# Minibinder designs against a bacterial DUF2249 domain-containing protein

The target is a bacterial DUF2249 domain-containing protein.

Target sequence: MEKSFIEMSSDKKYKELFIDVSDYEQPEPFEKVIQLLFKMNRGEYIRMHHRKKPLPLIQFIQENGFDCIVHQGSEIPWEIIIWHKTDLEVEQYCLTQFPA

Starting minibinder sequence: NLLFLILKIMYKYVKRKFEAGEEPTWAAFAAFIGEEIDKLEEPPEDPEAARRESKRRGRALFDGFMEFVRAHPEEAEEALRILGNAVEVAANL

A model of the two together, with the target as the first chain:
């Protein structure tokens, strides 16, 4: 009886750090994201909304020990999901939750 | 742009402290921001505002950076390299 309750309550959910920078002009989107990148722990990921495809940020992420999913939505122009490249559990979760 | 200036000053300060085997502190970094702004060949139109804003935004960046370094001291050199790469990105924004 209590075993199934404990198993359901022990399912891990990874912490989402959400930020919407759609209303900012450069360099503010980059500034805000790097603050979060330094603060992001293992077991966490960033979900960012951006008005433009942030190519310099994407390259920076992929070159500096992070990885990301980038997709374009119909209402939200760009959504970028970011995690620590070596955090394989968060990576699997993000790829499942935010399919490209 | 002001982000590029802040990150460049922070990189210079942190690199110097790491080379000396010393821990970076906010108080010393804040003083260094002021010194570096005072050295600019092209002074800002409002130097007091530039110092004030650079310290405010620099504090947020410094606190995040040091939180990581303190939690992961074995990755401090990598964190400094990442900061240097952030300086280069900011230079082209």
């Amino acid at each position: 009886m209590e075993k199934s309750f404990i198993e359901m309550s022990s399912d891990k959910k990874y912490k989402e750090l959400f930020i919407d920078v759609s209303d900012y002009e450069q360099p503010e989107p980059f500034e805000k994201v790097i603050q979060l990148l330094f603060k992001m722990n293992r077991g966490e990921y960033i979900r960012m909304h951006h008005r433009k495809k942030p190519l310099p940020l994407i390259q920076f992420i992929q070159e500096n020990g992070f990885d990301c999913i980038v997709h374009q939505g119909s209402e939200i122009p760009w959504e970028i999901i970011i995690w620590h490249k070596t955090d394989l559990e968060v990576e699997q979760y993000c790829l499942t939750q935010f399919p490209a | 742009n002001l982000l590029f200036l802040i990150l460049k000053i922070m990189y210079k300060y942190v690199k110097r402290k790491f080379e000396a085997g010393e821990e970076p502190t906010w108080a010393a970094f804040a003083a260094f921001i002021g010194e570096e702004i005072d050295k600019l060949e092209e002074p800002p139109e409002d130097p007091e505002a530039a110092r004030r804003e650079s310290k405010r935004r620099g504090r947020a960046l410094f606190d995040g950076f040091m939180e990581f370094v303190r939690a992961h001291p074995e990755e401090a050199e990598e964190a400094l390299r990442i900061l240097g790469n952030a300086v280069e990105v900011a230079a082209n924004l």

All structures and effects on binding described here come from computation, not from experiment.

## 1. Position 1

Leucine in place of the binder's Asn1 comes out far behind the starting design in the prediction. Asn1 only grazes the target's Pro27, and leucine finds no lasting contact. So small a change in contacts does not explain the loss, and the starting design remains the template.

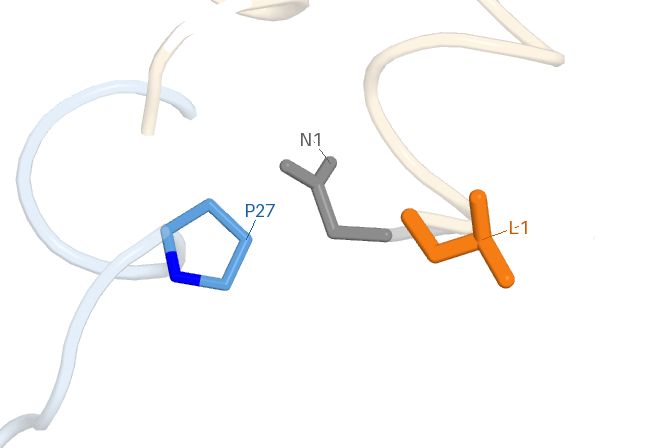
Leucine (orange) in place of the binder's Asn1 (gray), with the target's Pro27 (blue). Dashes in these pictures mark polar contacts in a single prediction; a bond that most other predictions lack is treated as absent in the text.

## 2. Position 60

Leucine in place of Ala60, in the binder's third helix, is predicted to be advantageous. Alanine hardly reaches the target's Gln35, whereas leucine packs against it, probably covering the nonpolar part of that side chain. This design becomes the template.

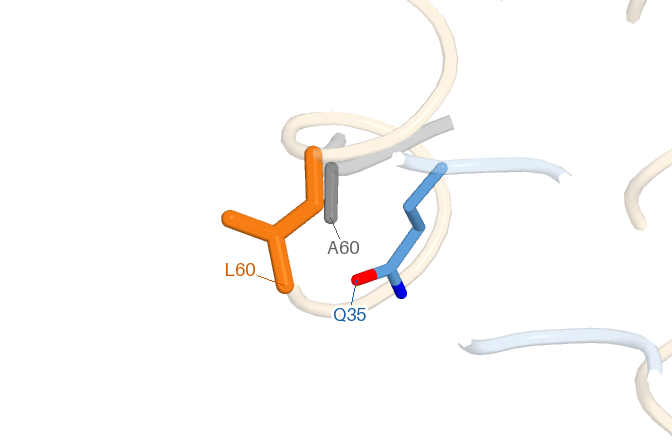
Leucine in place of Ala60, with the target's Gln35.

## 3. Positions 68 and 93

Leucine in place of Phe68 and tyrosine in place of Leu93 are predicted to be tolerated together. Leu68 rests on the target's Phe38, which Phe68 only brushed, and the terminal Tyr93 adds the target's Gln26 to its contacts with Pro27 and Phe30. The binder's Glu67 also meets the target's Lys39.

However, the binder's Leu61 and Leu83 leave Phe38, and its Glu75 loses a salt bridge to the target's Arg42. Gains and losses may cancel, and neither mutation is kept.

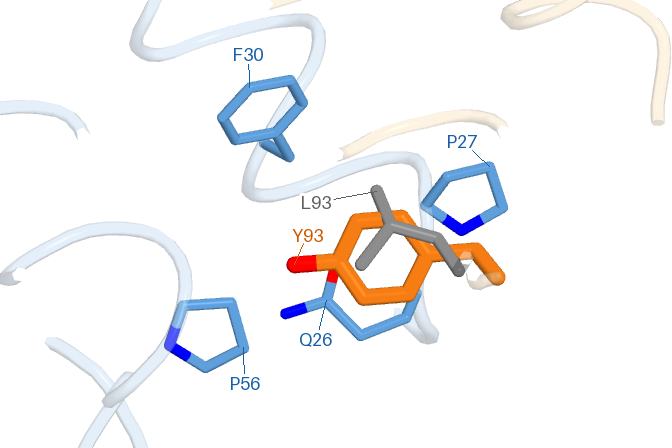
Tyrosine in place of Leu93, with the target's Gln26, Pro27, Phe30 and Pro56.

## 4. Positions 60 and 90

With lysine in place of Leu60 and valine in place of Ala90, the design falls far behind in the prediction. Lys60 loses the packing on the target's Gln35, and Val90, in the fourth helix, loses alanine's faint touch on the target's Phe30. The binder shifts, and its Ile82 comes off the target's Phe60. Either mutation could be responsible, and the template stands.

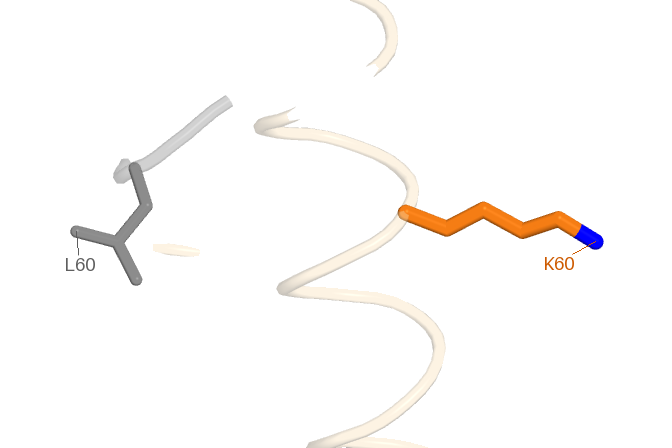
Lysine in place of Leu60, with the old binder laid onto the new pose and no target residue near enough to draw.

## 5. Positions 60 and 65

Isoleucine in place of Leu60, paired with methionine in place of Phe65, is predicted to be damaging. The new side chains keep their respective target partners, Gln35 and Phe38, while the binder's Ile82 gains contact with Phe38 and its Leu61 loses it. A poorer fit from altered branching or the missing ring is plausible, but the contacts do not settle the cause. Both mutations are dropped.

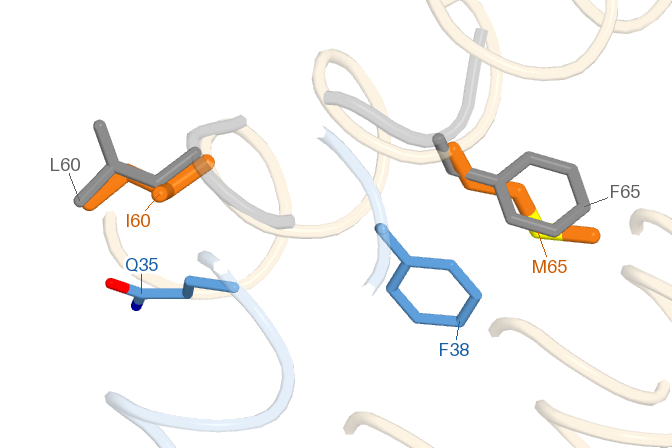
Isoleucine in place of Leu60 and methionine in place of Phe65, with the target's Gln35 and Phe38.

## 6. Positions 68 and 72

Glycine in place of Phe68, together with arginine in place of His72, comes out ahead in the prediction. His72, in the loop after the third helix, only skims the target's Asn41. Arg72 hydrogen-bonds to that residue and to the target's backbone at Phe38 and Met40, where a helix ends. Such helix ends offer free carbonyl groups that suit arginine, which may outweigh repulsion from the target's nearby Arg42.

Gly68 makes little contact but may leave room for the arginine. The binder's Glu67 gains packing on the target's Lys39, while its Leu60 and Leu61 lose theirs on the target's Gln35 and Phe38, respectively. The credit belongs to the pair, and both mutations join Leu60 in the template.

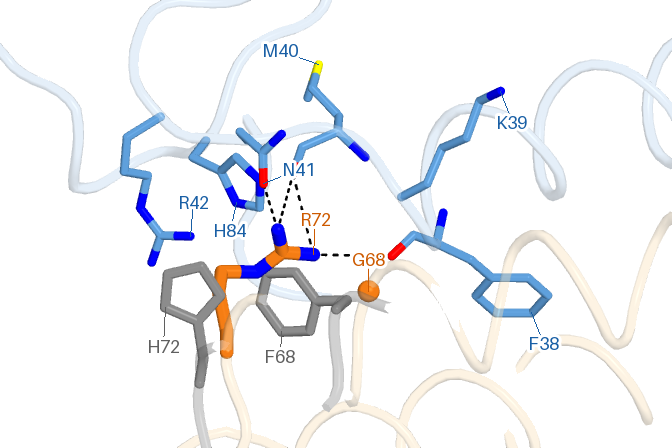
Arginine in place of His72 and glycine in place of Phe68, with the target's Phe38, Lys39, Met40, Asn41 and Arg42.

## 7. Positions 3 and 93

Phenylalanine in place of both Leu3 and Leu93 leaves the design about level in the prediction. In the first helix, Phe3 adds the target's Phe30 and Ile34 to its contacts with Pro27 and Glu31, while Phe93 adds the target's Gln26. The wider coverage brings no evident benefit, so the leucines stay.

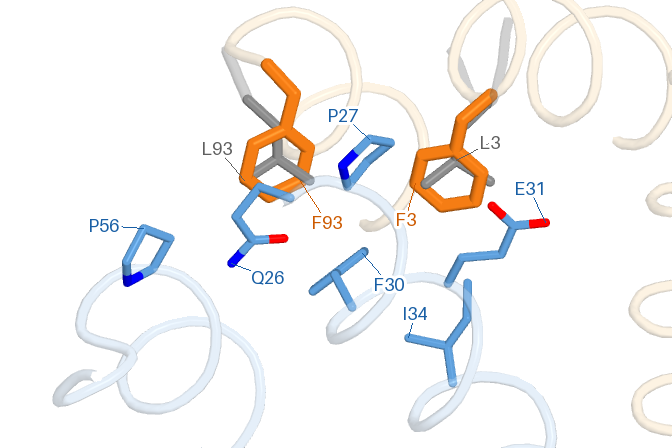
Phenylalanine in place of Leu3 and Leu93, with the target's Gln26, Pro27, Phe30, Glu31 and Ile34.

## 8. Position 68

Arginine in place of Gly68 puts the design behind in the prediction. Arg68 packs on the target's Phe38, and the binder's Leu60 returns to the target's Gln35. But the binder's Arg72 loses its hydrogen bonds to the target's Phe38, Met40 and Asn41, suggesting that the arginines compete for the same helix end. Gly68 is retained.

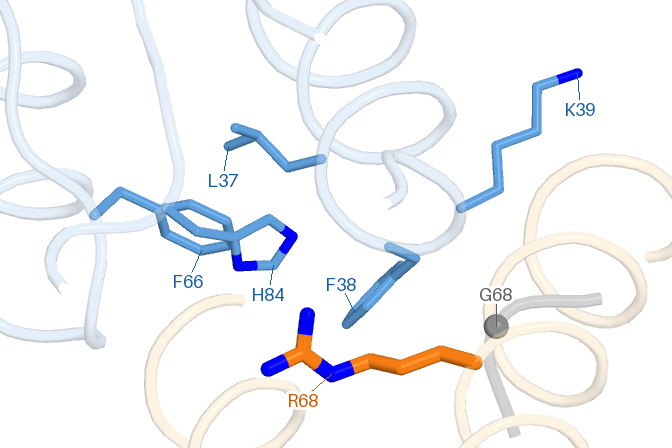
Arginine in place of Gly68, with the target's Leu37, Phe38 and Lys39.

## 9. Positions 61 and 72

Tyrosine in place of Leu61, with glutamine in place of Arg72, is predicted to be severely damaging. In the template, Leu61 lies against the target's Glu31, Ile34 and Gln35. Tyrosine may crowd that site, and glutamine lacks arginine's reach and charge. With no reliable placement for the binder, these ideas remain conjecture, and the template is unchanged.

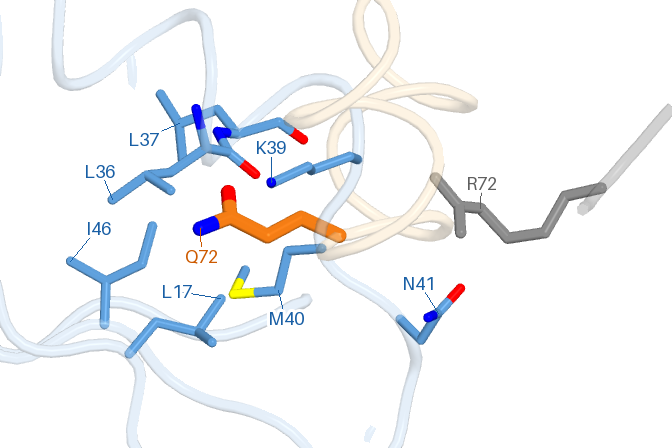
Glutamine in place of Arg72, overlaid on the template's pose, with target residues including Lys39, Met40 and Asn41.

## 10. Position 65

Serine in place of Phe65 comes out far behind in the prediction. The mutation trades a ring that packs on the target's Phe38 for a small polar group, and the binder no longer settles into a dependable pose. Lost nonpolar packing is a likely contributor, and Phe65 stays.

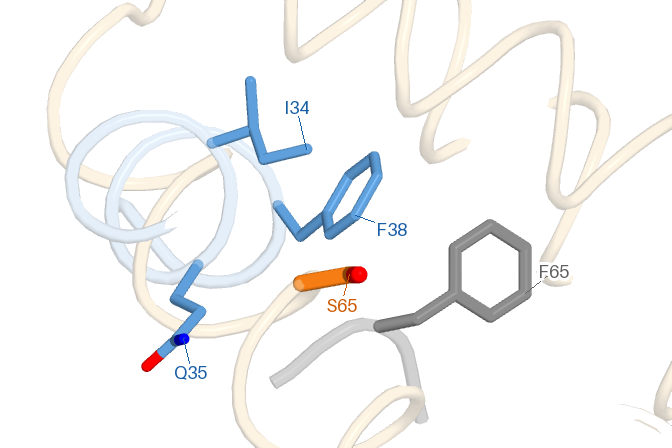
Serine in place of Phe65, overlaid on the template's pose, with the target's Ile34, Gln35 and Phe38.

## 11. Position 83

Methionine in place of Leu83 is predicted to be tolerated. Either side chain packs from the fourth helix onto the target's Phe38, so this spot seems to accept some variation in nonpolar shape. The template keeps leucine.

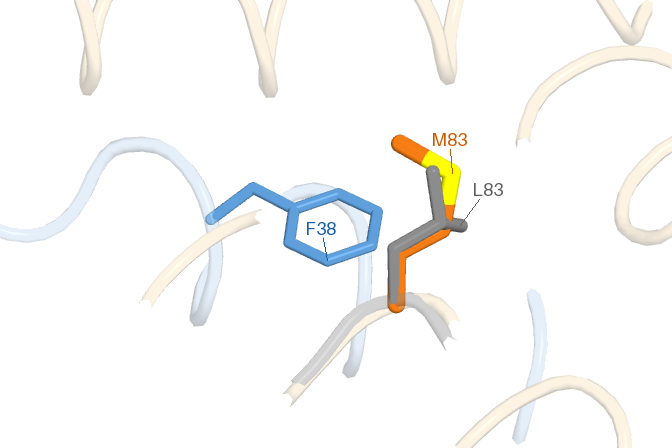
Methionine in place of Leu83, with the target's Phe38.

## 12. Positions 3 and 90

A design with valine in place of Leu3 and tryptophan in place of Ala90 comes out behind in the prediction. Val3 keeps the target's Pro27 and Glu31, Trp90 reaches Pro27, and the binder's Arg57 gains a salt bridge to the target's Glu28. Meanwhile the binder's Leu7 and Leu61 leave the target's Ile34, and its Asn85 stops packing on the target's Asn64. New contacts at the edge seem to cost central packing, and neither mutation is adopted.

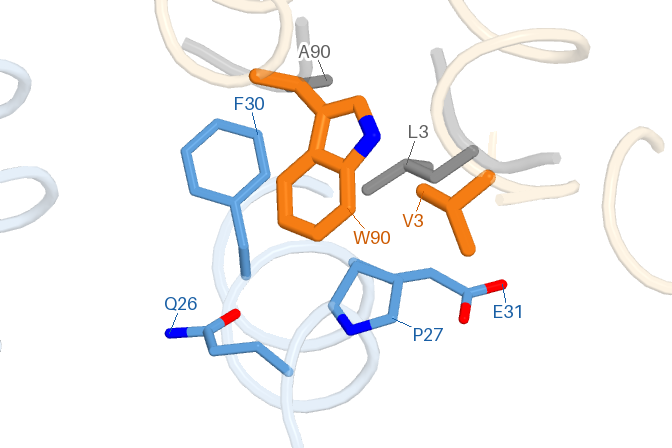
Valine in place of Leu3 and tryptophan in place of Ala90, with the target's Gln26, Pro27, Phe30 and Glu31.

## 13. Position 10

Leucine in place of Met10, in the first helix, makes little difference to the prediction. Methionine only brushes the target's Phe38 and leucine has no consistent partner, so there is probably little to lose. Met10 remains.

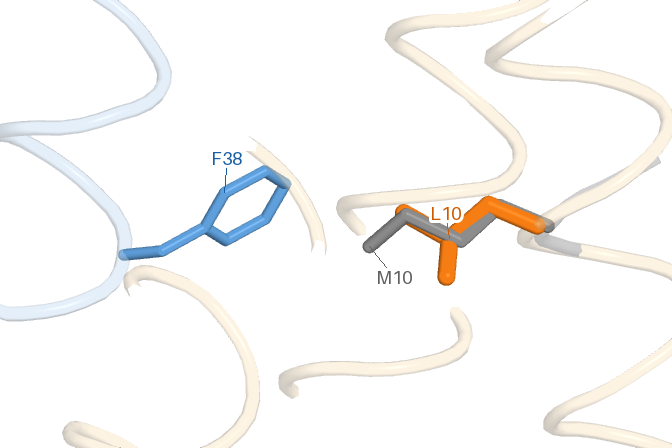
Leucine in place of Met10, with the target's Phe38.

## 14. Positions 65 and 90

Isoleucine in place of Phe65 and leucine in place of Ala90 are together predicted to be highly damaging. Ile65 still meets the target's Phe38, and Leu90 packs on its Pro27 and Phe30. The binder's Ile82 and Ala86 gain the target's Phe38 and Ile34, respectively.

As in design 12, though, the binder's Leu7 and Leu61 leave Ile34, and here its Arg72 also loses the bond to the target's Met40 backbone. Bulk at position 90 may disturb the seating, but its effect is not isolated. The template holds.

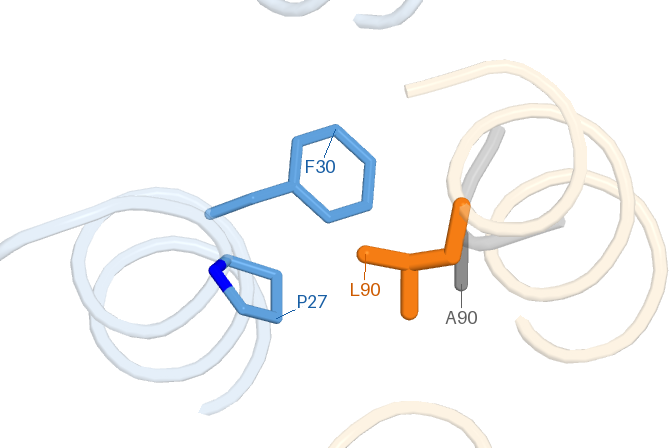
Leucine in place of Ala90, with the target's Pro27 and Phe30.

## 15. Position 82

Valine in place of Ile82 is tolerated in the prediction. The shorter side chain still packs from the fourth helix on the target's Phe60 and Asn64, so isoleucine's extra carbon appears dispensable. Without a gain, Ile82 stays.

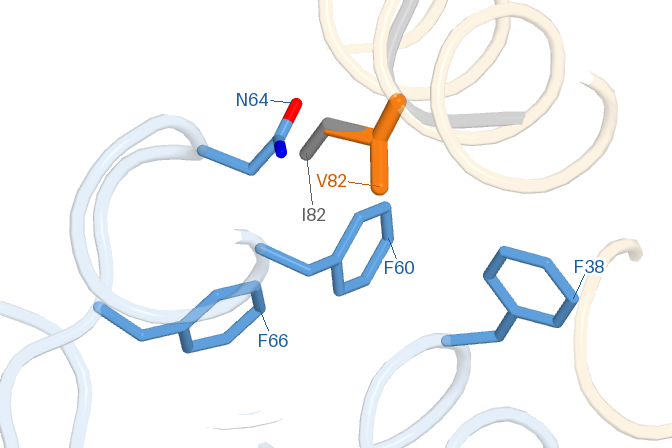
Valine in place of Ile82, with the target's Phe38, Phe60, Asn64 and Phe66.

## 16. Positions 61 and 72

Serine in place of Leu61, combined with tyrosine in place of Arg72, lands far behind in the prediction. No trustworthy pose emerges. Serine offers little to cover the target's Ile34, and tyrosine is unlikely to reproduce arginine's hydrogen bonding. As in design 9, the effects cannot be separated, and neither mutation is carried forward.

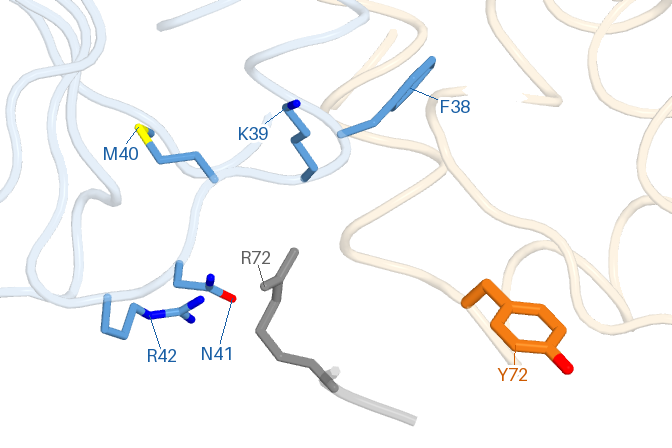
Tyrosine in place of Arg72, overlaid on the template's pose, with the target's Phe38, Lys39, Met40, Asn41 and Arg42.

## 17. Positions 65 and 68

Serine in place of Phe65, with arginine in place of Gly68, is predicted to be damaging, though less so than Ser65 alone. Ser65 contacts the target's Phe38, and Arg68 hydrogen-bonds to the target's backbone at Leu37 and Phe38. The binder's Leu60 and Leu61 regain the target's Gln35 and Phe38, respectively.

In exchange, the binder's Arg72 loses its backbone bonds and its Glu67 leaves the target's Lys39. Arg68 may partly make up for the missing ring, but the template is kept.

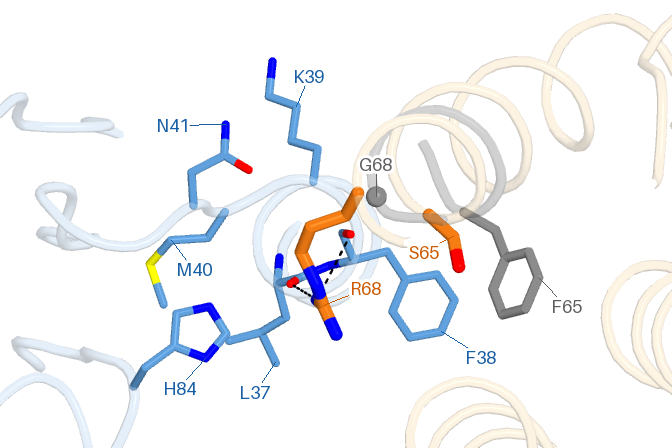
Arginine in place of Gly68 and serine in place of Phe65, with target residues including Leu37, Phe38 and Met40.

## 18. Position 78

With tyrosine in place of Glu78, in the fourth helix, the design comes out roughly even in the prediction. Glutamate hardly meets the target's Asn64, whereas tyrosine hydrogen-bonds to the backbone there and at Gly65. The binder's Ile82 also picks up the target's Phe66. Bonds at the rim may simply replace bonds to water, and Glu78 is retained.

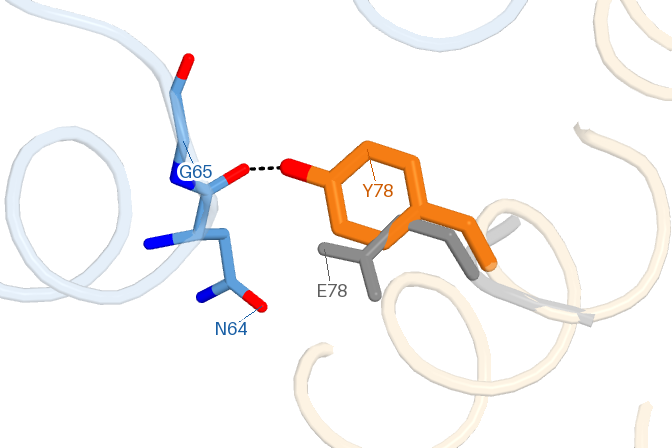
Tyrosine in place of Glu78, with the target's Asn64 and Gly65.

## 19. Positions 65 and 86

Leucine in place of both Phe65 and Ala86 comes out behind in the prediction. Leu65 keeps the target's Phe38, Leu86 extends from the target's Phe30 and Phe60 to Ile34 and Phe38, and the binder's Leu3 gains Phe30. Yet the binder's Asn85 stops packing on the target's Phe60 and Asn64, and its Leu93 leaves the target's Pro27. Leu86 may prop the fourth helix away, although the lost ring could also matter. Neither mutation is kept.

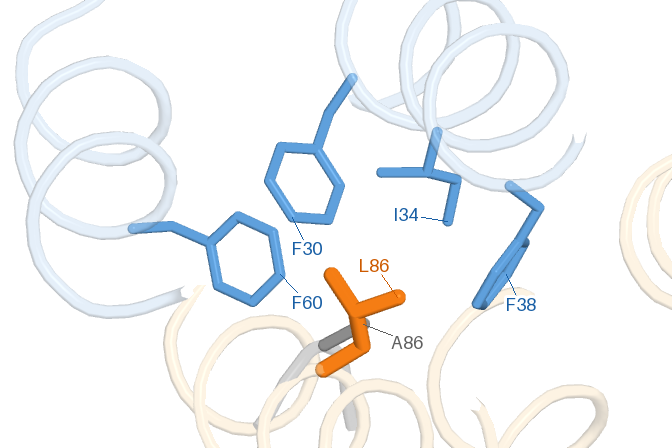
Leucine in place of Ala86, with the target's Phe30, Ile34, Phe38 and Phe60.

## The resulting design

Design 6 is the best overall, carrying leucine in place of Ala60, glycine in place of Phe68 and arginine in place of His72. It comes out far ahead of the starting design in the prediction, with a confidently modelled interface.

Final sequence: NLLFLILKIMYKYVKRKFEAGEEPTWAAFAAFIGEEIDKLEEPPEDPEAARRESKRRGRLLFDGFMEGVRARPEEAEEALRILGNAVEVAANL

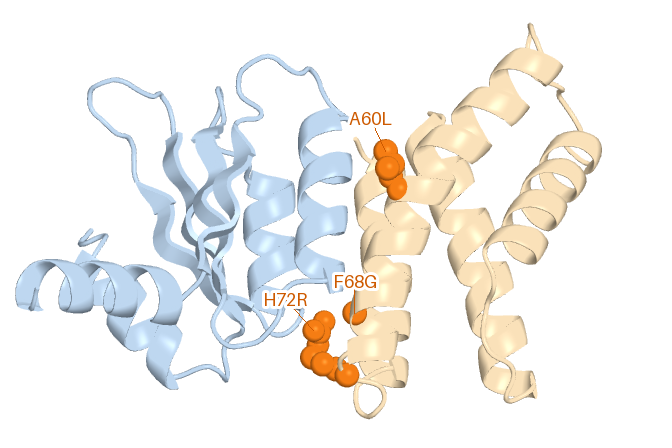
The final complex, with the target in pale blue, the binder in pale orange and the side chains that differ from the start as orange spheres.

## What this target wants from a binder

The predictions favor nonpolar cover over the target's Pro27, Phe30, Ile34, Phe38 and Phe60. The binder's Leu3 and Leu93 cover Pro27, Leu7 and Leu61 cover Ile34, and Phe65 and Leu83 cover Phe38. Its Ala86 and Val89 lie on Phe30 and Phe60, with Ile82 also on Phe60. Methionine at binder position 83 or valine at 82 is tolerated. Leucine is favored over alanine at 60, although it no longer packs on the target's Gln35 in the final model.

Around this patch, the predictions favor the binder's Arg72, paired with Gly68, bonding to the target's helix end at Phe38, Met40 and Asn41. The final model also has salt bridges from the binder's Arg57 and Glu75 to the target's Glu31 and Arg42, respectively, and a hydrogen bond from the binder's Asn85 to the target's Asn64.

On the binder, the predictions argue against leucine at position 1, serine at 65, a second arginine at 68, and replacing Leu61 and Arg72 together. Every design that replaces Phe65 or enlarges Ala86 or Ala90 falls behind, though most carry a second mutation. Extra contacts at the rim bring no predicted gain in these designs, so preserving the central packing and the Arg72 hydrogen bonds comes first.